# Redesigning a minibinder against ribosomal-protein-alanine acetyltransferase

The target is ribosomal-protein-alanine acetyltransferase from *Thermogymnomonas acidicola*.

Target sequence: MFTIYNPLQYTYVAVRPYRDSDFEAIVEIERLSFPVGAYSRRMLRHMLNEEGSRTLVYEDGRVLGYITAIPLDTVSFDVESIAVLPEAQGRGIGRQLLSAVEELMAQEGFTVSILEVREKNSGAIRFYQNMGYRIISFMPKYYREEFEGSRGAYRMLKFIGQER

Starting binder: MDELEELKEELASGLKSPGLRDKFEEVYRALKEAAGDDPTNKEAAEAVLERVFPSFKEEEEEEEEEEEEEEEED

The two are predicted to dock like this:
């Protein structure tokens, strides 16, 4: 079998795997992208070191964005975090990061992305919908702590395995 | 025949709340529609259904905890 399962090299030329030297850039991206609720340094280190996690960065002169996917089981994965520097937003970087990680995970045998997103995070909901995710349920008390007056989450899903 | 529907019925029977059973049914319908006739997506939909079901049980239990906390405080 002829395997060309690293399409990132030809389609996503600015997207590459995370390296430990990128950690401080990711911390800065989090701080600038989420003035409230950003992951702490400790939480980022834990997420980035999660067993089986896949973190990609978008680099064009410097790291401008990142995405982390975490396997949930043998067929599904979670998009745990995605962020793009505010001054780099609107350039399709988030779309490229998400598409790249979907292709990476599909090559590894995953067929579905499933995630929970806070009800009040309308920006993230819209982003995922534009990328082909669909809402499959609403859970009004999913989170123990409120965010903007809600404990609710939407569960969203996209089947990804067929393209490859 | 329809393994996704059979799984949904088996799991839903474990929910006591009619409201949560209705919400779980909505998840099933959304998955069925998304999966279509693709065999790989149908298998993935079954896995997703199993993966999300525990959160419905947790929501049932959380509602009971909230009622207990409100009664004790007041």
């Amino acid at each position: 079998m002829f395997t060309i399962y690293n399409p990132l090299q030809y389609t996503y030329v600015a997207v590459r795997p995370y390296r430990d030297s990128d950690f401080e850039a990711i911390v800065e991206i989090e701080r600038l992208s989420f003035p409230v609720g950003a992951y702490s340094r400790r939480m980022l280190r834990h997420m980035l070191n999660e067993e089986g996690s896949r973190t990609l960065v978008y680099e064009d002169g410097r790291v401008l964005g990142y995405i982390t996917a975490i396997p949930l089981d043998t067929v599904s994965f979670d998009v745990e975090s995605i962020a793009v520097l505010p001054e780099a937003q609107g350039r399709g970087i988030g779309r490229q990061l998400l598409s790249a990680v979907e292709e990476l995970m599909a090559q590894e045998g995953f067929t579905v992305s499933i995630l929970e997103v806070r009800e009040k995070n309308s920006g993230a909901i819209r982003f995922y919908q534009n990328m082909g995710y669909r809402i499959i349920s609403f859970m009004p008390k999913y989170y123990r702590e409120e965010f903007e007056g809600s404990r609710g989450a939407y569960r969203m899903l996209k089947f990804i395995g067929q393209e490859r | 025949m329809d393994e996704l529907e059979e799984l949904k019925e088996e799991l839903a029977s474990g929910l006591k709340s009619p409201g949560l059973r209705d919400k779980f049914e909505e998840v099933y319908r959304a998955l069925k529609e998304a999966a279509g006739d693709d065999p790989t997506n149908k298998e993935a939909a079954e896995a997703v259904l199993e993966r999300v079901f525990p959160s419905f049980k947790e929501e049932e239990e959380e509602e009971e905890e909230e009622e207990e906390e409100e009664e004790e405080e007041d």

All structures and binding effects here are computed, and would need experiments to confirm them.

## Step 1: V27T and A34I

On binder helix 2, Val27 rests against target Ile136 and Ser137, and Ala34 against target Arg134 and Phe159. The double mutant looks like an improvement in the prediction and becomes the current lead. Thr27 hydrogen-bonds to the backbone of target Ile136, while Ile34 extends its reach to target Leu157. Either the polar anchor or the added hydrophobic bulk could be responsible.

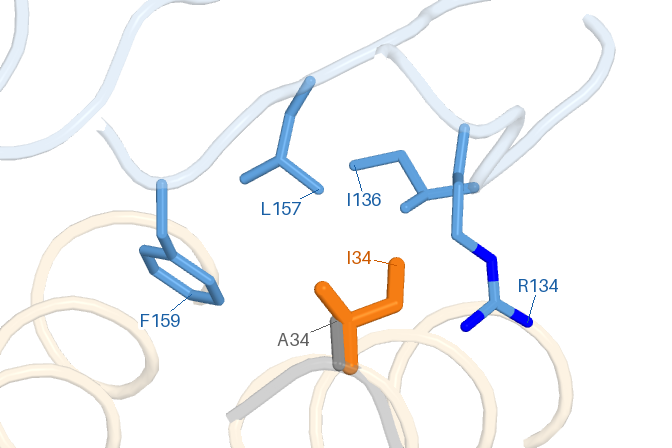
A34I, with the old side chain gray, the new one orange, and target Arg134, Leu157 and Phe159 blue. These views use one predicted model apiece and draw its polar contacts as dashes; the text follows the consensus of the predictions, so the two can differ.

## Step 2: K23D

Binder Lys23, on helix 2, only grazes target Phe138 and Pro140. With K23D, the design ends up with far worse predicted binding. No reliable docking emerges, which such light contacts do not explain.

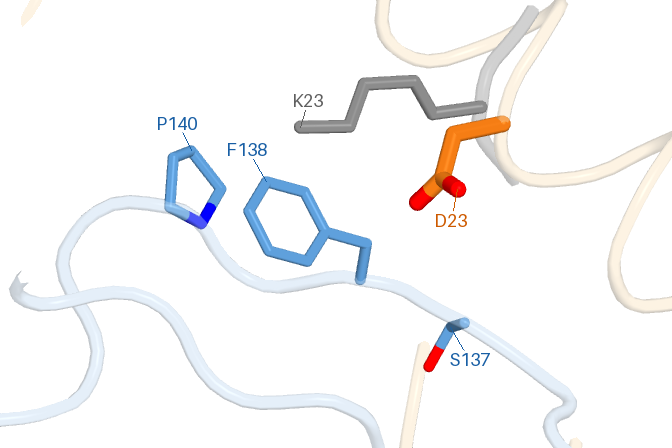
K23D beside target Ser137, Phe138 and Pro140.

## Step 3: A44L

Binder Ala44, on helix 3, touches target Phe159. The A44L variant is expected to bind much less strongly. Leucine also reaches target Thr111 and Val112, but binder Ala35 loses target Phe159. The larger side chain may wedge the neighboring helix away.

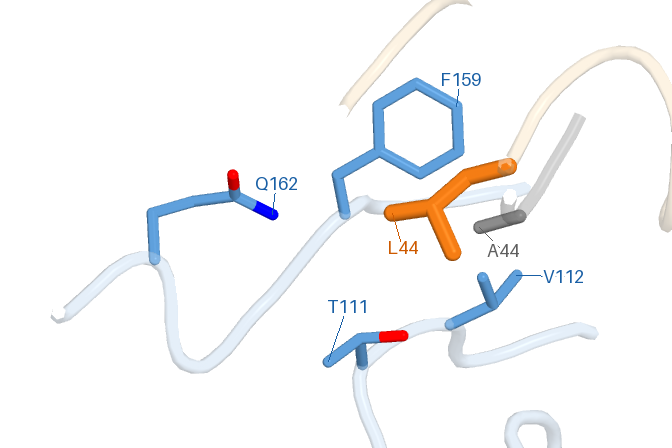
A44L among target Thr111, Val112 and Phe159.

## Step 4: A47V

Binder Ala47, on helix 3, just brushes target Val75. Predicted binding after A47V is stronger, and the replacement is kept. Valine now sits properly against Val75, probably filling a small hydrophobic gap.

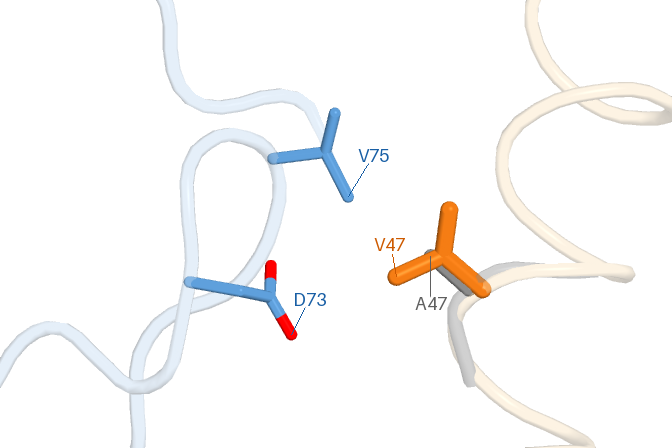
A47V beside target Asp73 and Val75.

## Step 5: A45G, V52A and E66Q

Along binder helix 3, Ala45 skims target Phe159, Val52 leans on target Arg155, and Glu66 forms a salt bridge with target Lys141. The modelled triple mutant looks like a long step backward, with no dependable placement on the target. Glycine could loosen the helix, alanine offers less packing surface, and glutamine removes a charge, but these effects cannot be separated.

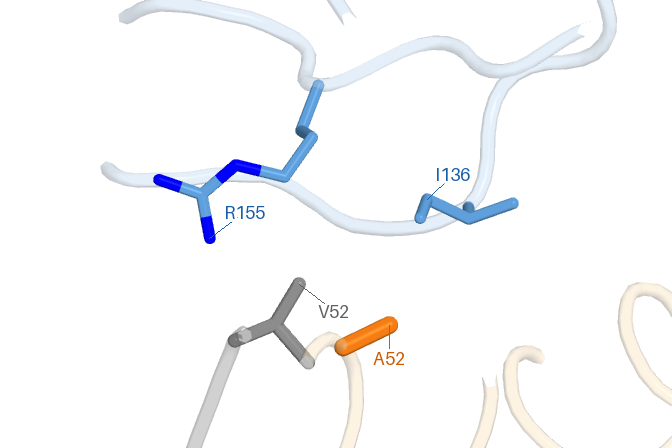
V52A near target Ile136 and Arg155.

## Step 6: R51K

Binder Arg51, on helix 3, lies against target Leu72, hydrogen-bonds to its backbone and forms a salt bridge with target Asp73. As for R51K, the binder is predicted to bind far worse. Lysine preserves the Leu72 interactions but loses Asp73, suggesting that engaging this carboxylate matters more than simply carrying a positive charge.

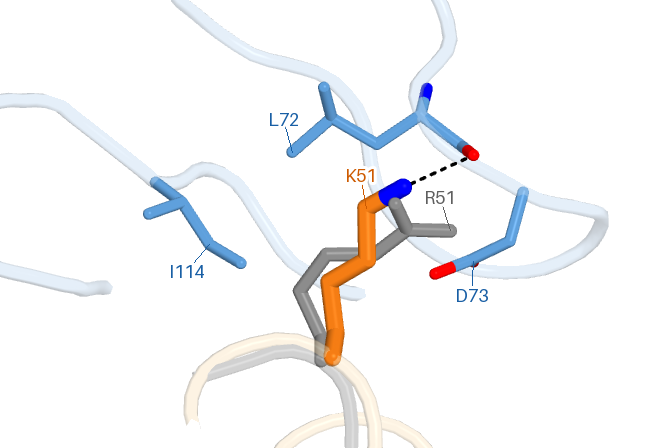
R51K beside target Leu72 and Asp73.

## Step 7: R51T

The current lead still has Arg51 spanning target Leu72 and Asp73. The R51T variant is computed to bind more strongly and is carried forward. Threonine gives up the backbone bond and the salt bridge, but stays against Leu72 and hydrogen-bonds to Asp73. Binder Leu31 trades target Ile136 for Phe159, and binder Ala44 gains target Val75. A short side chain that still holds Asp73 may let the helices seat better.

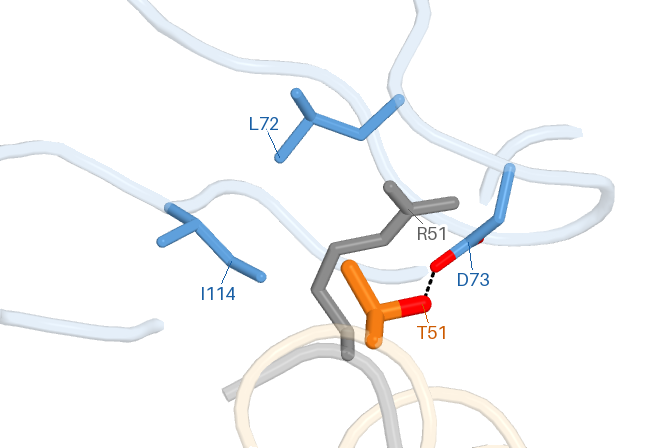
R51T beside target Leu72 and Asp73.

## Step 8: V48G

Binder Val48, on helix 3, nestles against the target strand residues Val112 and Ile114. Modelled binding after V48G is much weaker, and the complex has no well-defined arrangement. Glycine probably both empties a hydrophobic contact and destabilizes the helix.

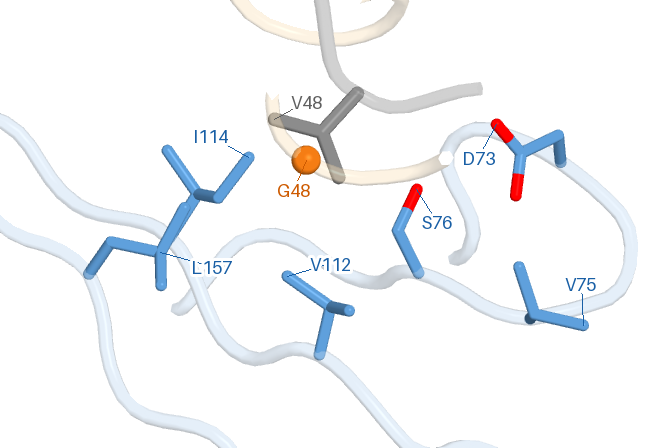
V48G facing target Val112, Ile114 and Leu157.

## Step 9: A35D and V47L

Binder Ala35, on helix 2, meets target Phe159, while binder Val47 contacts target Asp73 and Val75. This mutant looks like a major setback in the prediction, and its docking is uncertain. A carboxylate against an aromatic ring could be costly, or leucine could overfill the space that suits valine.

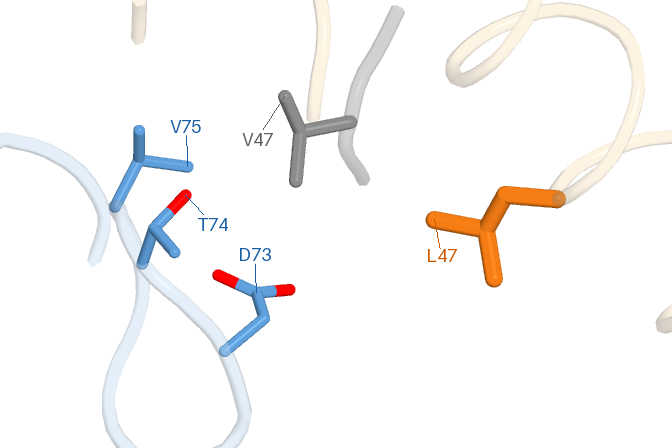
V47L overlaid on the earlier design's pose, near target Asp73, Thr74 and Val75.

## Step 10: S13A and V52L

Binder Ser13, on helix 1, has no lasting target contact, whereas Val52 touches target Arg155. With both replacements, the design ends up with far worse computed binding. Ala13 makes no stable contact either, and Leu52 retains Arg155, but the binder shifts. Its Glu26 gains target Ser137 and a bond to the Phe138 backbone, and its Thr51 presses against target Asp73. Meanwhile, binder Thr27 loses target Ile136 and Ser137, including its backbone bond, which likely outweighs those gains.

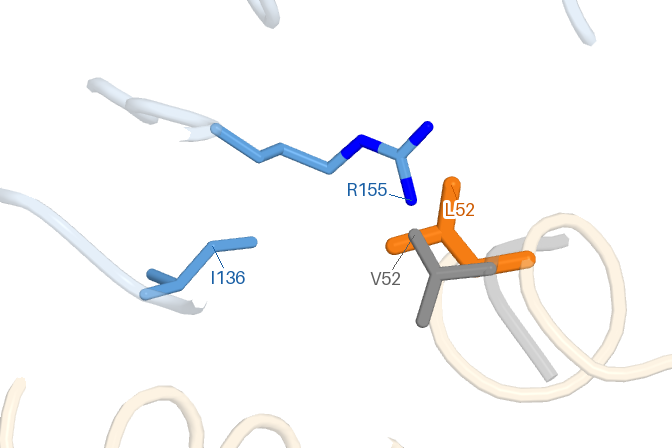
V52L near target Ile136 and Arg155.

## Step 11: V52L alone

Here only binder Val52, against target Arg155, is replaced. The V52L variant is predicted to bind less strongly. The same shift and exchange of contacts recur, so leucine's bulk seems sufficient to dislodge binder Thr27. The contacts do not explain why adding S13A made matters worse.

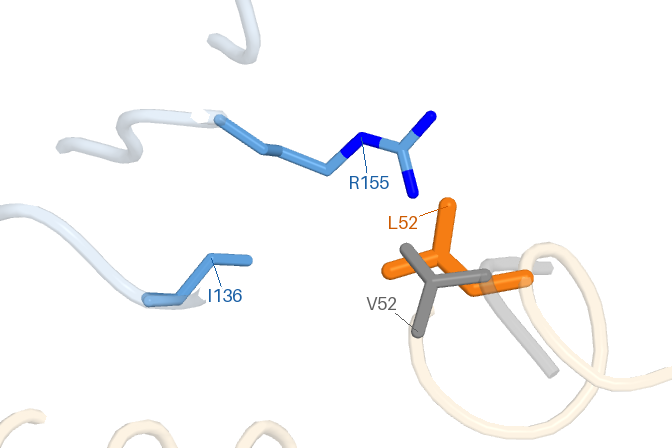
The single replacement V52L, with target Ile136 and Arg155.

## Step 12: N41Y, V48L and S55N

On binder helix 3, Asn41 touches target Phe159, Val48 meets target Val112 and Ile114, and Ser55 hydrogen-bonds to target Arg155. Expected binding after these replacements is much weaker, with no convincing bound orientation. Every side chain grows, so crowding is plausible, though none can be singled out.

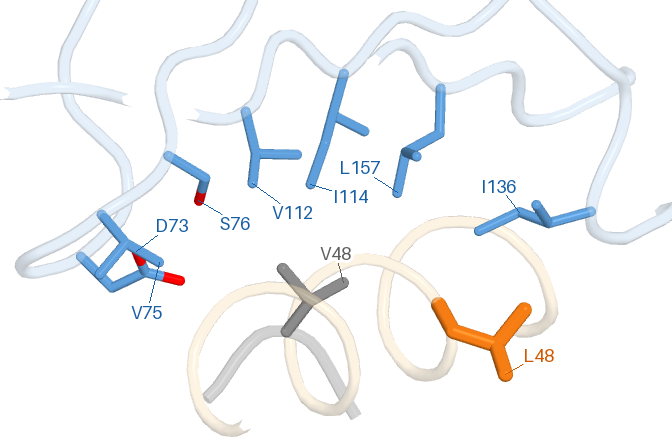
V48L overlaid on the earlier design's pose, facing target Val112, Ile114 and Leu157.

## Step 13: E33R, A35P and N41K

Binder Glu33, on helix 2, forms a salt bridge with target Arg134, and binder Ala35 and Asn41 both contact target Phe159. Honestly, the modelled mutant looks like a large step backward. It cannot be placed reliably. Arginine could repel Arg134, proline could distort helix 2, and lysine brings charge to a hydrophobic contact. Any of these might contribute.

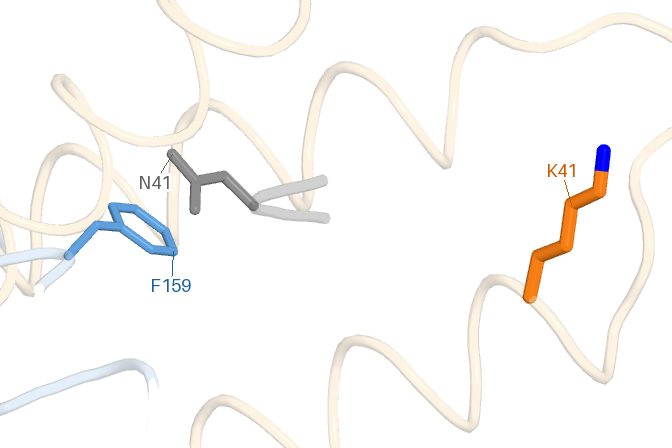
N41K overlaid on the earlier design's pose, beside target Phe159.

## Step 14: K23V and E26K

On binder helix 2, Lys23 lightly touches target Pro140, and Glu26 grazes target Ile136. As for this pair, predicted binding ends up worse. Val23 only skims target Ser137, Phe138 and Met139, and Lys26 remains marginal at Ile136. Binder Phe56 gains target Met139, but binder Leu31 loses target Leu157 and Phe159, perhaps an unfavorable trade.

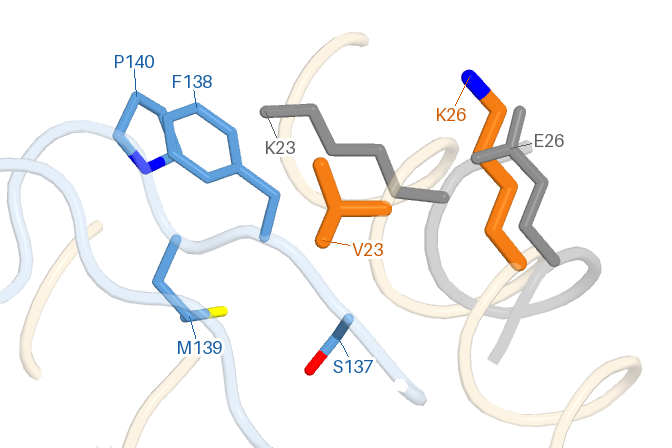
K23V and E26K near target Ser137, Phe138, Met139 and Pro140.

## Step 15: E26G, L31I and E43K

Binder Glu26 brushes target Ile136, and Leu31, also on helix 2, contacts target Leu157 and Phe159. Glu43, on binder helix 3, has no persistent target partner. The triple variant is expected to bind more strongly and becomes the current lead.

Ile31 settles against target Ile136, while Gly26 and Lys43 make no sustained contact. Binder Lys23 now hydrogen-bonds to the backbone of target Phe138, and binder Ile34 regains target Leu157. Helix 2 may be better seated, though no single replacement can take the credit.

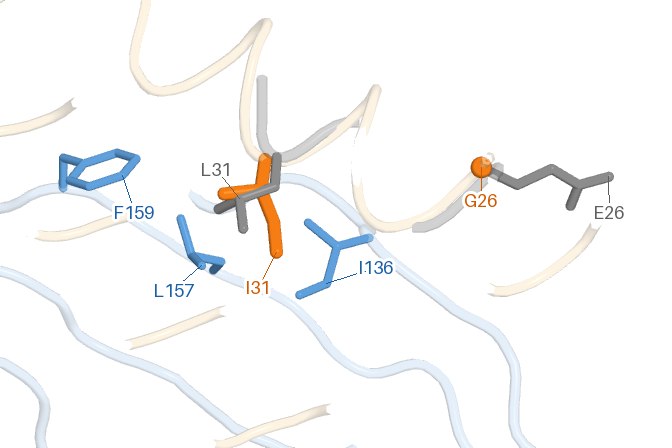
L31I and E26G, with target Ile136, Leu157 and Phe159.

## Step 16: A44V

Binder Ala44 now rests on target Val75. Computed binding after A44V is weaker. Valine keeps Val75 and adds target Phe159, but as with leucine, extra contact brings no benefit. The helix probably passes too close to the target here for a larger residue.

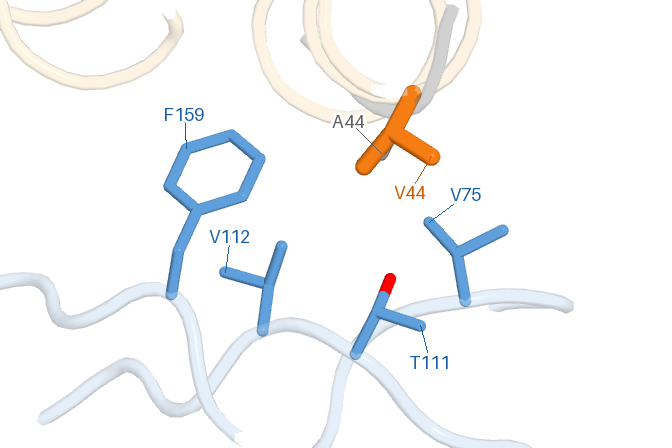
A44V beside target Val75, Val112 and Phe159.

## Step 17: K23D in the current lead

Binder Lys23 now has its hydrogen bond to the backbone of target Phe138. The K23D variant is predicted to bind far less strongly. Aspartate finds no stable partner. Although binder Ile31 gains target Leu157, binder Thr51, Ser55 and Glu59 lose target Leu72, Arg155 and Pro140, respectively. A short, acidic side chain cannot replace lysine as a donor, but K23D was also costly before that bond appeared, so the charge itself may be unwelcome.

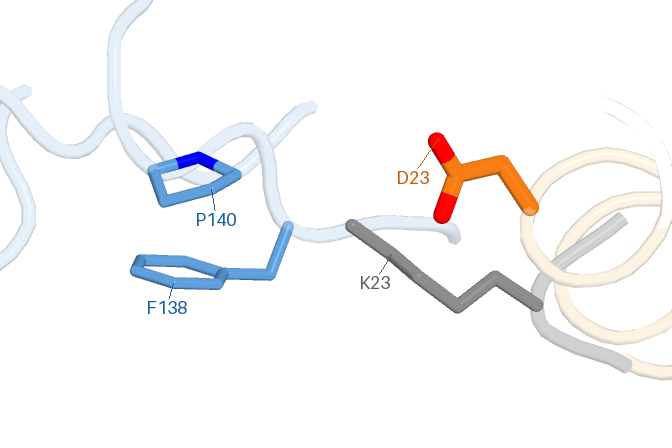
K23D near target Phe138 and Pro140.

## The design with E26G, V27T, L31I, A34I, E43K, A47V and R51T

The best design comes from step 15 and includes the replacements from steps 1, 4 and 7. It is predicted to bind far better than the starting binder, with a confidently modelled interface.

Final sequence: MDELEELKEELASGLKSPGLRDKFEGTYRAIKEIAGDDPTNKKAAEVVLETVFPSFKEEEEEEEEEEEEEEEED

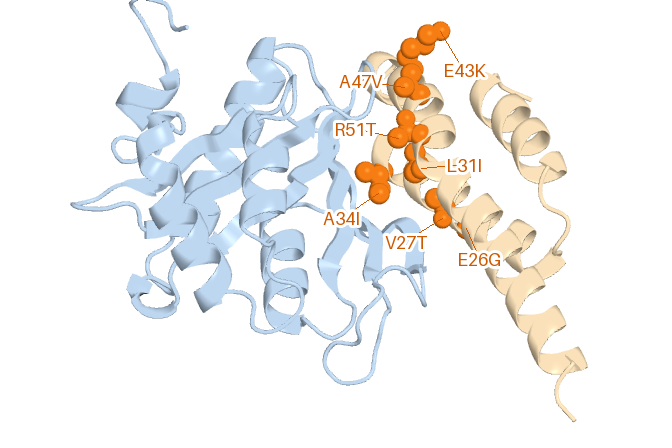
The whole final complex, with the target pale blue, the binder pale orange, and side chains that differ from the start as orange spheres.

## What this target wants from a binder

The predictions favor helices 2 and 3 lying closely against the target's strands and adjoining loops. On helix 2, that means isoleucines at 31 and 34 covering target Ile136, Leu157 and Phe159, with alanines at 30 and 35. Binder Lys23 and Thr27 hydrogen-bond to the target backbone, and binder Glu33 pairs with target Arg134. The preferences at 27, 31 and 34 rest on grouped replacements.

On helix 3, they favor compact side chains: alanine at 44, valines at 47, 48 and 52, and threonine at 51 to engage target Asp73. Binder Ser55 and Glu66 supply polar partners for target Arg155 and Lys141, though neither was varied alone.

They disfavor aspartate at binder position 23, extra bulk at 44 or 52, glycine at 48 and lysine at 51. A larger side chain seems to help only where it fills a gap without displacing the contacts already in place.